# Reshaping an antibody against Cas2

Our target was Cas2, a CRISPR-associated endoribonuclease from Aeropyrum. The site combined helical surface, bearing both hydrophobic and charged side chains, with an adjoining acidic loop.

The target sequence: MALRVVVVYDISDDGVRLRVARTLESWGLYRIQRSAFVGRMQRARMRDLARLLEGMIDPGTDTVHIIPLPSHEWERTLVLGTPWGERRVASAALLQG

The starting antibody Fv: VH: EVQLVESGGGLVQPGGSLRLSCSASGFTFSKYHMHWVRQVPGKGLVWISFTNVDDNDKAYADSVRGRFIISRDNAKNTLYLEMNNLRGEDTAVYYCARYRNGYLDWGQGTLVTVSS VL: DIQLTQSPDSLAVSLGERATINCKSSQSLLHSDANINFLNWYQQRPGQPPRLLIHWADTRASGVPDRFSGSGFGTDFTLTITSLQAEDVAIYYCQQSYTLPYTFGQGTKLEIK

Backbone model:
Amino acid sequence: MALRVVVVYDISDDGVRLRVARTLESWGLYRIQRSAFVGRMQRARMRDLARLLEGMIDPGTDTVHIIPLPSHEWERTLVLGTPWGERRVASAALLQG
Amino acid sequence: EVQLVESGGGLVQPGGSLRLSCSASGFTFSKYHMHWVRQVPGKGLVWISFTNVDDNDKAYADSVRGRFIISRDNAKNTLYLEMNNLRGEDTAVYYCARYRNGYLDWGQGTLVTVSS
Amino acid sequence: DIQLTQSPDSLAVSLGERATINCKSSQSLLHSDANINFLNWYQQRPGQPPRLLIHWADTRASGVPDRFSGSGFGTDFTLTITSLQAEDVAIYYCQQSYTLPYTFGQGTKLEIK
């Protein structure tokens, strides 16, 4: 029931790409890489998100993966290098990694 | 150059059957959901049917449910509309349409006339 | 089903002048999370299939001249054509892609006065 959903995308149009990112944030997901977001989501909401994104993209040039994971498997994620969102400390501390 | 070309329209008697084809070129057909929309000559546009990329999730307008069958053959880049038990009110130009970015890209249309 | 009502049913406008077409939806077409109104405008010239002009209520399709613009929010939408030209003689349709079944306005016939 408590899923982590990873959303990764490759979207050609800059305007569409920005809107997708803002939409994912409004759904409670947070960015982990340039084109990757993660957050908690129920399966029914995952289907609602997919339907919305289908109306925003061109499937001939764009790709979106919506990947459900058990939350405990997400918590075991290995992070190599500097995590996204630490730009104000770019010269400083690293997260456990 | 994206092209959608419908064919198979013609004159048919009430109660008859007809199969429309829509040939797609200039894009990767299998990546797009597809629709049929019709237009009675001199009248407005009416959505008829939808099928997804895998041809396993379909929808129909109430006026055609149970009589019309949408299908696709991704290997042949072709969308189909099987029309059975045709009625006078089915007389229309039938358009196939590709869905992207929340809108429809339209083919040329094919005329179906249902007349005694 | 979502009903779309266009107004007027027809209008005649002089070359070079402004035409305004309204579309009213029976329910909101706004997806607030994406801030997108799923309302499209199509142009249908005599003997031709429909052609997309505007999607997401206000986004002009590629190749559509700047004189076409869309606006609106929720249930009320407007297509505006400035500097009207002879090739703009057509029937204009609004269409919602918020949910199936997709529905269209009844159409607005634009003529040169």

All structures and binding outcomes here were estimated by computation, and none was measured. Residues are numbered sequentially along each chain, not by an antibody convention.

At the outset, the heavy chain held the target's loop around Asp58 and Pro59, while the light chain covered the helical surface around Trp27, Leu52 and Met56. The chains met over target Gly55. Each candidate was built from the best design so far, the incumbent, and compared with it.

## Light-chain Phe38 to Tyr

Under this replacement, predicted binding was far worse. Phe38, in CDR-L1, had rested against target Leu52 and Gly55. The candidate could not be placed reliably, so we can only infer that this snug spot had no room or partner for a hydroxyl.

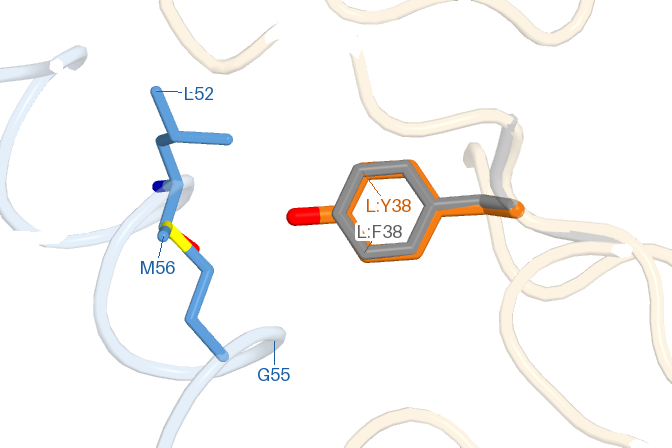
Light-chain Phe38 (gray) to Tyr (orange), overlaid on the earlier pose, with target Leu52, Gly55 and Met56 in blue. Throughout, dashed lines are the polar contacts of just the one model drawn; the text follows the consensus of the predictions, so the two can differ.

## Heavy-chain Arg100 to Phe; light-chain Asp33 to Thr and Asn35 to Phe

In this binder, these replacements sharply reduced predicted binding. Heavy-chain Arg100 had formed a salt bridge with target Asp58, light-chain Asp33 had hydrogen-bonded to target Ser26 and Trp27, and light-chain Asn35 had grazed target Arg19. Phenylalanine cannot make that salt bridge, but with several changes and no trustworthy structure, the cause stayed open.

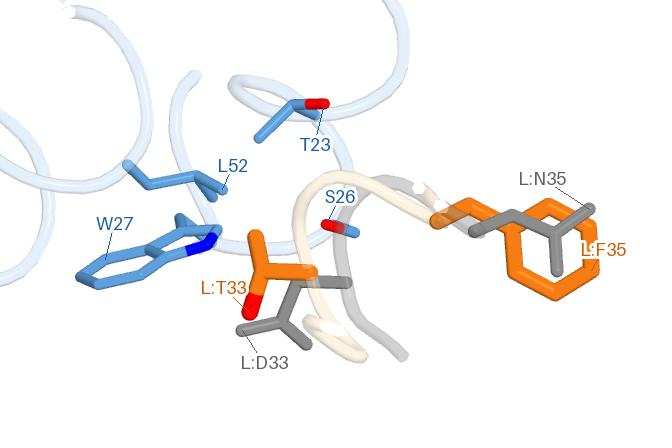
Light-chain Asp33 to Thr and Asn35 to Phe, overlaid on the earlier pose near target Thr23, Ser26 and Trp27.

## Heavy-chain Asn101 to Arg

This candidate was expected to bind more tightly than the incumbent, and took its place. In CDR-H3, asparagine had hydrogen-bonded to the backbone of target Met56 and Ile57. Arginine gave up those side-chain bonds, kept the main-chain bond to Ile57, and lay along Met56, Ile57 and Asp58. Its length and positive charge plausibly suited this acidic loop.

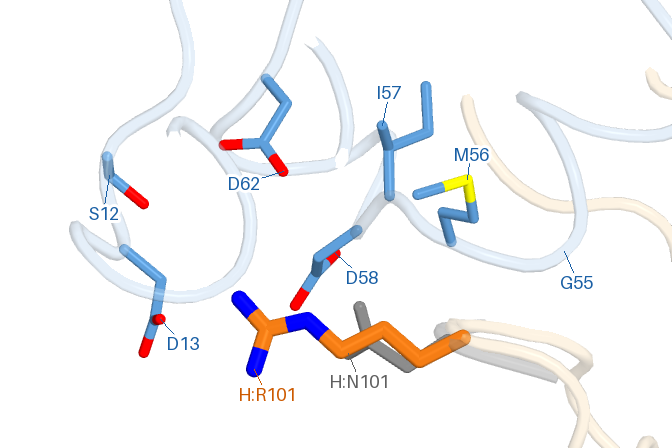
Heavy-chain Asn101 to Arg, with target Met56, Ile57, Asp58 and Asp62.

## Heavy-chain Lys31 to Val; light-chain Leu100 to Tyr

With this pair, modelled binding was better, and both were carried forward. Valine leaned on target Pro59 as lysine had, while light-chain position 100 made no lasting target contact before or after. The contacts did not explain the gain.

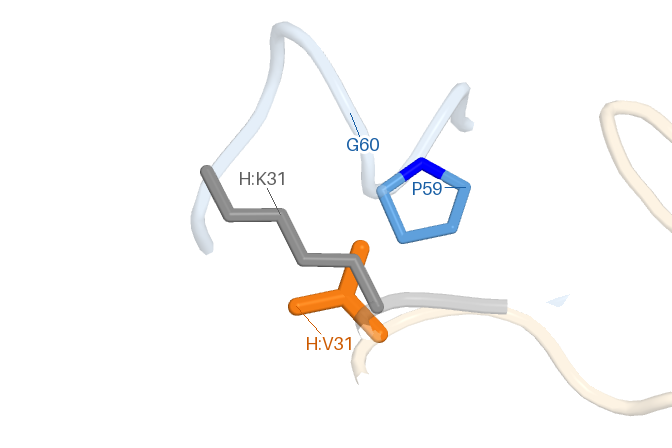
Heavy-chain Lys31 to Val, beside target Pro59 and Gly60.

## Heavy-chain Tyr32 to Phe and Arg101 to Lys; light-chain Phe38 to Leu

Together, these changes reduced predicted binding. Without its hydroxyl, heavy-chain position 32 lost hydrogen bonds to target Asp58 and the Gly60 backbone. Lysine covered less of the loop than arginine, and leucine only brushed target Gly55, leaving Leu52 behind. Each conservative-looking replacement removed something.

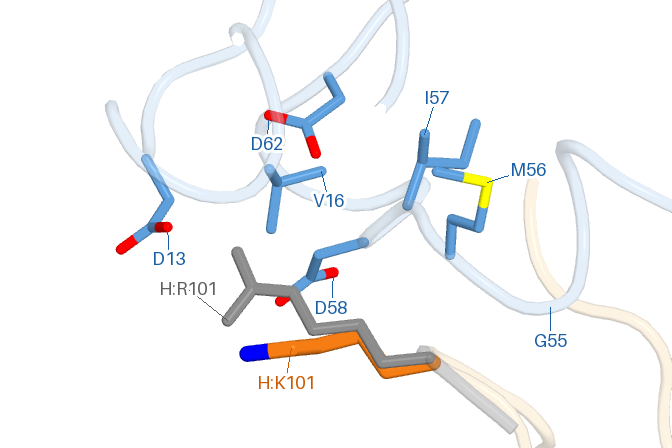
Heavy-chain Arg101 to Lys, with target Met56, Ile57 and Asp58.

## Heavy-chain Arg100 to Lys and Gly102 to Tyr; light-chain Ile36 to Val

The expectation here was much weaker binding than the incumbent's. Lysine preserved the salt bridge to target Asp58, but the shorter valine no longer reached target Met56. Tyrosine lay against target Gly55 and Met56, and the main-chain bonds from CDR-H3 to Gly55 and Ile57 vanished, suggesting that its bulk displaced the antibody loop.

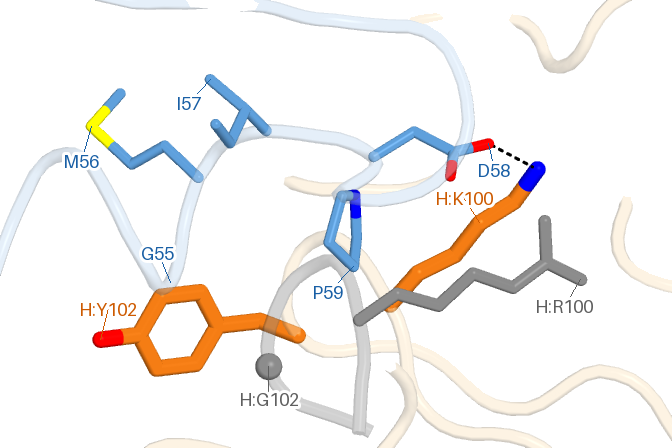
Heavy-chain Arg100 to Lys and Gly102 to Tyr, along target Gly55 through Pro59.

## Heavy-chain Gly102 to Asp

Under this single replacement, computed binding was worse. Aspartate kept glycine's main-chain bond to target Gly55 and added packing there, but heavy-chain Arg101 shifted from target Asp58 toward Asp13 and Val16, and light-chain hydrogen bonds to target Trp27 and Arg19 disappeared. A side chain here seemed to unsettle its surroundings.

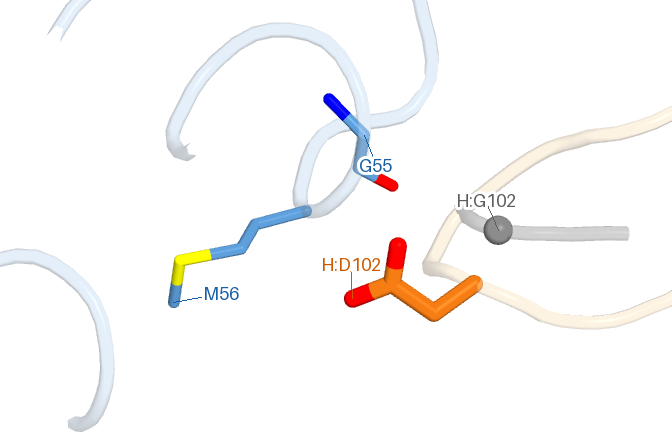
Heavy-chain Gly102 to Asp, beside target Gly55 and Met56.

## Light-chain Ile36 to Phe

In this binder, phenylalanine lowered predicted affinity. It touched target Arg19 and Met56 just as isoleucine had, yet light-chain Ala34 and Asn35 lost their backbone hydrogen bonds to Arg19, and Ala34 left Met56. The larger ring may have pushed its CDR-L1 neighbours aside.

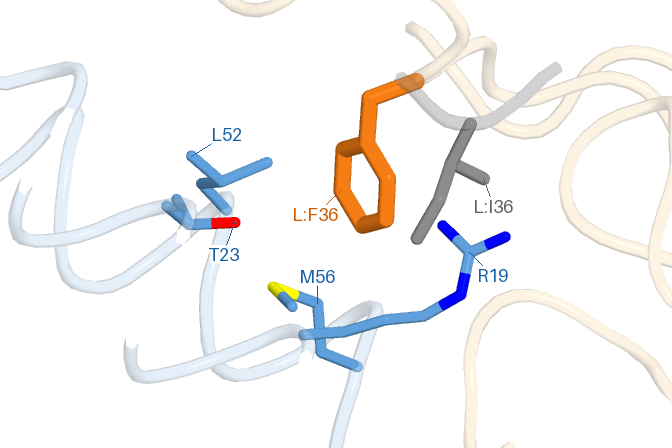
Light-chain Ile36 to Phe, with target Arg19 and Met56.

## Light-chain His31 to Gln

This candidate was expected to bind about as tightly as the incumbent, which stayed. Glutamine took over histidine's contact with target Leu52, although light-chain Phe38 lost its own. The histidine ring appeared dispensable.

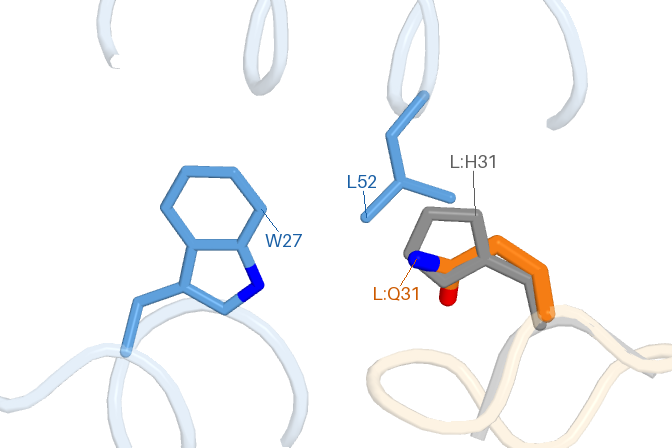
Light-chain His31 to Gln, near target Trp27 and Leu52.

## Heavy-chain His33 to Lys and Gly102 to Gln

With these replacements, predicted binding was worse. Histidine had only skimmed target Glu54 in the incumbent, and lysine found no stable partner. Glutamine lost glycine's bond to target Gly55, and heavy-chain Arg101 lost its bond to target Ile57, again consistent with crowding where the backbones met.

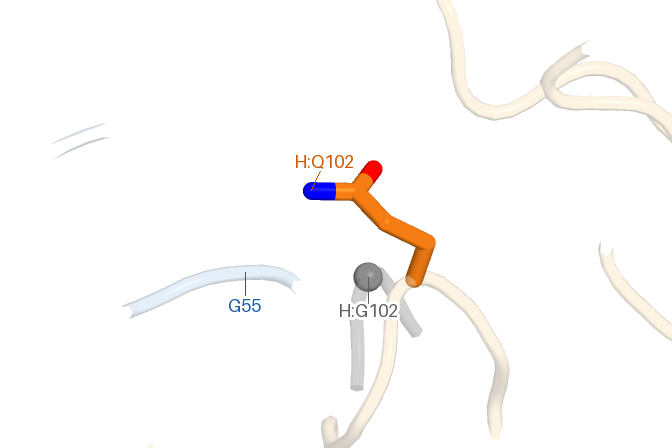
Heavy-chain Gly102 to Gln, beside target Gly55.

## Light-chain His31 to Ile and Phe38 to Tyr

This pair greatly reduced modelled binding. Both original residues had sat against target Leu52, whereas their successors made only glancing target contacts. Heavy-chain Arg101 also lost its main-chain bond to target Ile57. Tyrosine was the likelier culprit, having fared so poorly alone.

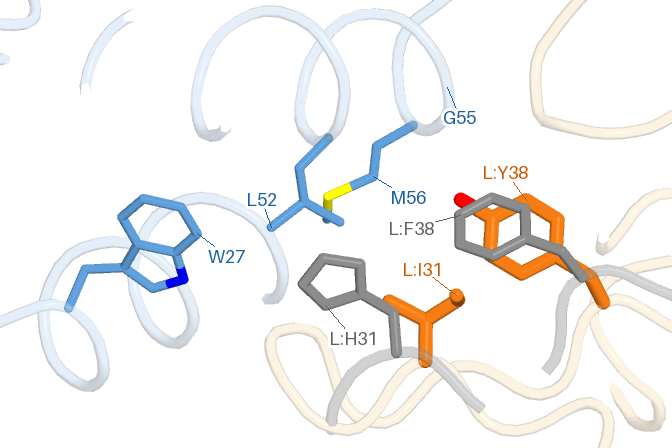
Light-chain His31 to Ile and Phe38 to Tyr, with target Trp27, Leu52, Gly55 and Met56.

## Heavy-chain His33 to Lys; light-chain Asn35 to Tyr and Trp56 to Asn

Compared with the incumbent, this candidate was expected to bind more weakly. Lysine now formed a salt bridge with target Glu54, but tyrosine lost the backbone bond that light-chain Asn35 had made to target Arg19. In CDR-L2, asparagine reproduced neither tryptophan's cover of target Val16 and Met56 nor its hydrogen bond to the Gly55 backbone. New charge pairing apparently could not repay those losses.

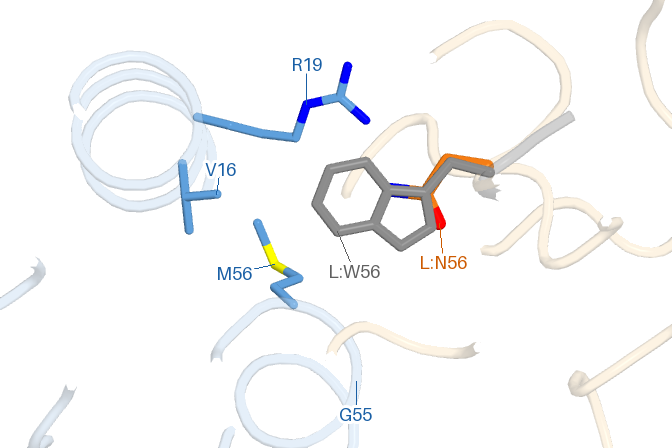
Light-chain Trp56 to Asn, with target Val16, Arg19, Gly55 and Met56.

## Heavy-chain Val31 to Phe and Gly102 to Ser

Under these changes, computed binding was worse. Phenylalanine met target Pro59 as valine had. Serine kept the main-chain bond to target Gly55 and added a side-chain bond, but heavy-chain Tyr99 and light-chain Phe38 came away from that glycine. Even a small side chain may have been too much, though serine was not tested alone.

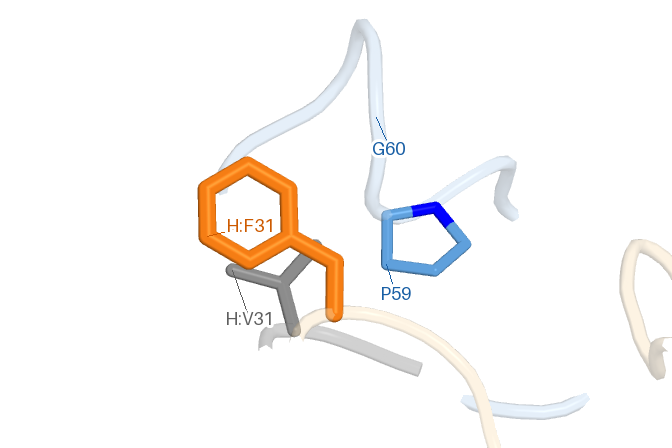
Heavy-chain Val31 to Phe, beside target Pro59 and Gly60.

## Heavy-chain Asp57 to Glu

This replacement left predicted binding essentially unaltered and was not kept. Neither acidic side chain at this CDR-H2 position engaged the target consistently, so the extra length presumably had little to act on.

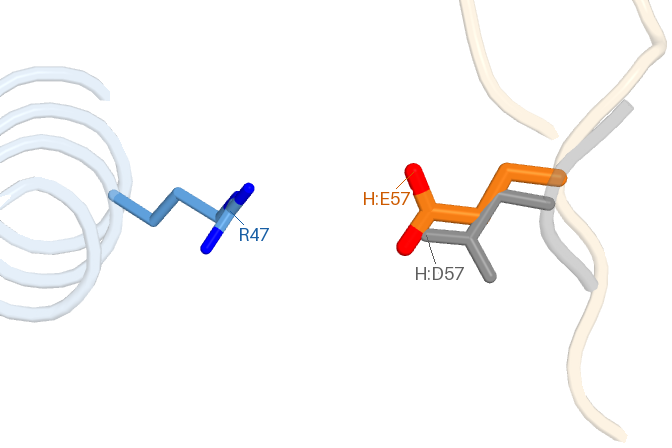
Heavy-chain Asp57 to Glu, with target Arg47.

## Light-chain His31 to Ile, Asp33 to Gly and Asn35 to Asp

This candidate was expected to bind more tightly, and became the incumbent. Where histidine had touched only target Leu52, isoleucine nestled among Trp27, Asp48, Arg51 and Leu52. Glycine traded aspartate's contacts for a backbone hydrogen bond to target Trp27, while light-chain position 35 gave up its bond to target Arg19. The backbones of light-chain Ser32 and Tyr98 gained bonds to target Arg45 and Arg51, respectively.

The same isoleucine had hardly reached the target when paired with light-chain Tyr38. Perhaps glycine's flexibility now let CDR-L1 settle differently, but no single replacement could take the credit.

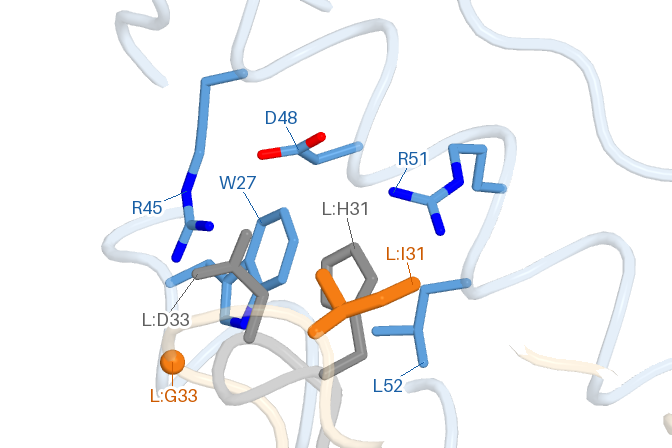
Light-chain His31 to Ile and Asp33 to Gly, with the old binder overlaid on the new pose near target Trp27, Arg45, Asp48, Arg51 and Leu52.

## Heavy-chain Asn56 to Asp; light-chain Ile36 to Leu

With this pair, predicted binding was worse. Heavy-chain position 56 had no persistent target contact either way. Leucine retained isoleucine's contacts with target Arg19 and Met56, but light-chain Ile31 slipped off target Trp27 and Arg51, and heavy-chain Arg101 off Met56. Side-chain branching may have mattered for positioning these other residues.

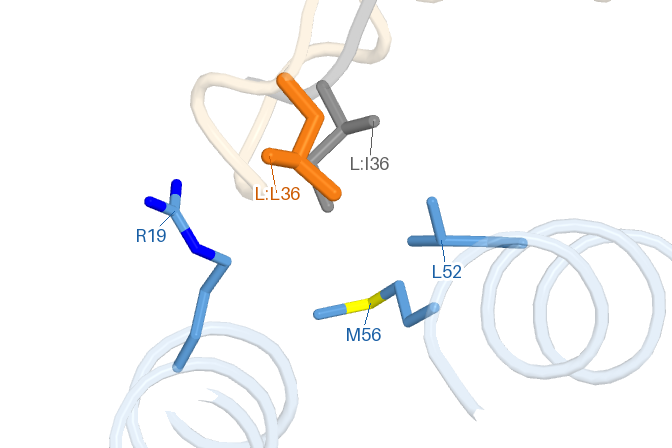
Light-chain Ile36 to Leu, with target Arg19, Leu52 and Met56.

## Heavy-chain Arg100 to Lys; light-chain Phe38 to Tyr

In this binder, these replacements cut predicted binding severely. Lysine maintained the salt bridge to target Asp58, but tyrosine scarcely met target Leu52 and Gly55, where phenylalanine had fitted closely. Heavy-chain Arg101 again lost its main-chain bond to target Ile57. The pattern pointed to tyrosine without clearing lysine.

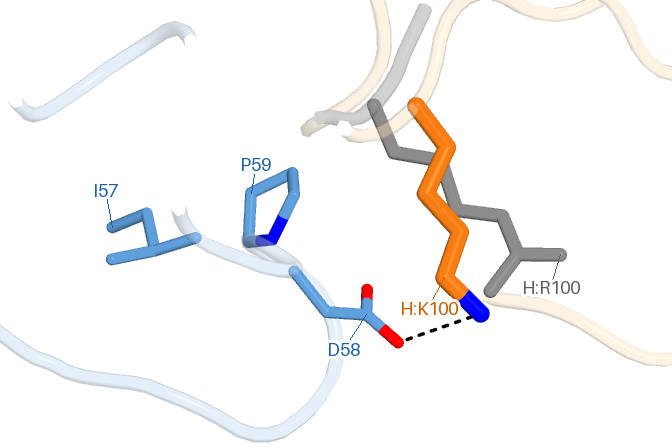
Heavy-chain Arg100 to Lys, with target Ile57, Asp58 and Pro59.

## The best design and what this target wants

The best design combined heavy-chain Lys31 to Val and Asn101 to Arg with light-chain His31 to Ile, Asp33 to Gly, Asn35 to Asp and Leu100 to Tyr. It was predicted to bind far better than the start, with a confidently modelled interface.

Its sequence: VH: EVQLVESGGGLVQPGGSLRLSCSASGFTFSVYHMHWVRQVPGKGLVWISFTNVDDNDKAYADSVRGRFIISRDNAKNTLYLEMNNLRGEDTAVYYCARYRRGYLDWGQGTLVTVSS VL: DIQLTQSPDSLAVSLGERATINCKSSQSLLISGADINFLNWYQQRPGQPPRLLIHWADTRASGVPDRFSGSGFGTDFTLTITSLQAEDVAIYYCQQSYTYPYTFGQGTKLEIK

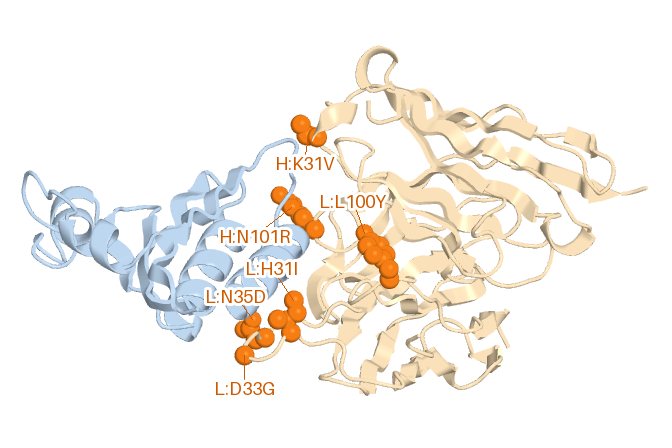
The final complex, with the target pale blue, the binder pale orange and the changed side chains as orange spheres.

So what did the predictions favor? Along the target's acidic loop, they favored heavy-chain Tyr32 with its hydrogen-bonding hydroxyl, Arg100 paired with target Asp58, and a long Arg101 lying over the loop. Around target Gly55 and Met56, they favored a close fit: glycine at heavy-chain 102, with light-chain Ile36, Phe38 and Trp56 supplying hydrophobic cover. Toward target Trp27 and Leu52, they favored hydrophobic light-chain Ile31 accompanied by Gly33 and Asp35.

The clearest things to avoid, each tested alone, were tyrosine at light-chain 38, phenylalanine at light-chain 36 and aspartate at heavy-chain 102. Every other replacement at those positions also lost, though always in combination. Overall, the predictions favored broader packing that preserved the main-chain hydrogen bonds to target Gly55 and Ile57.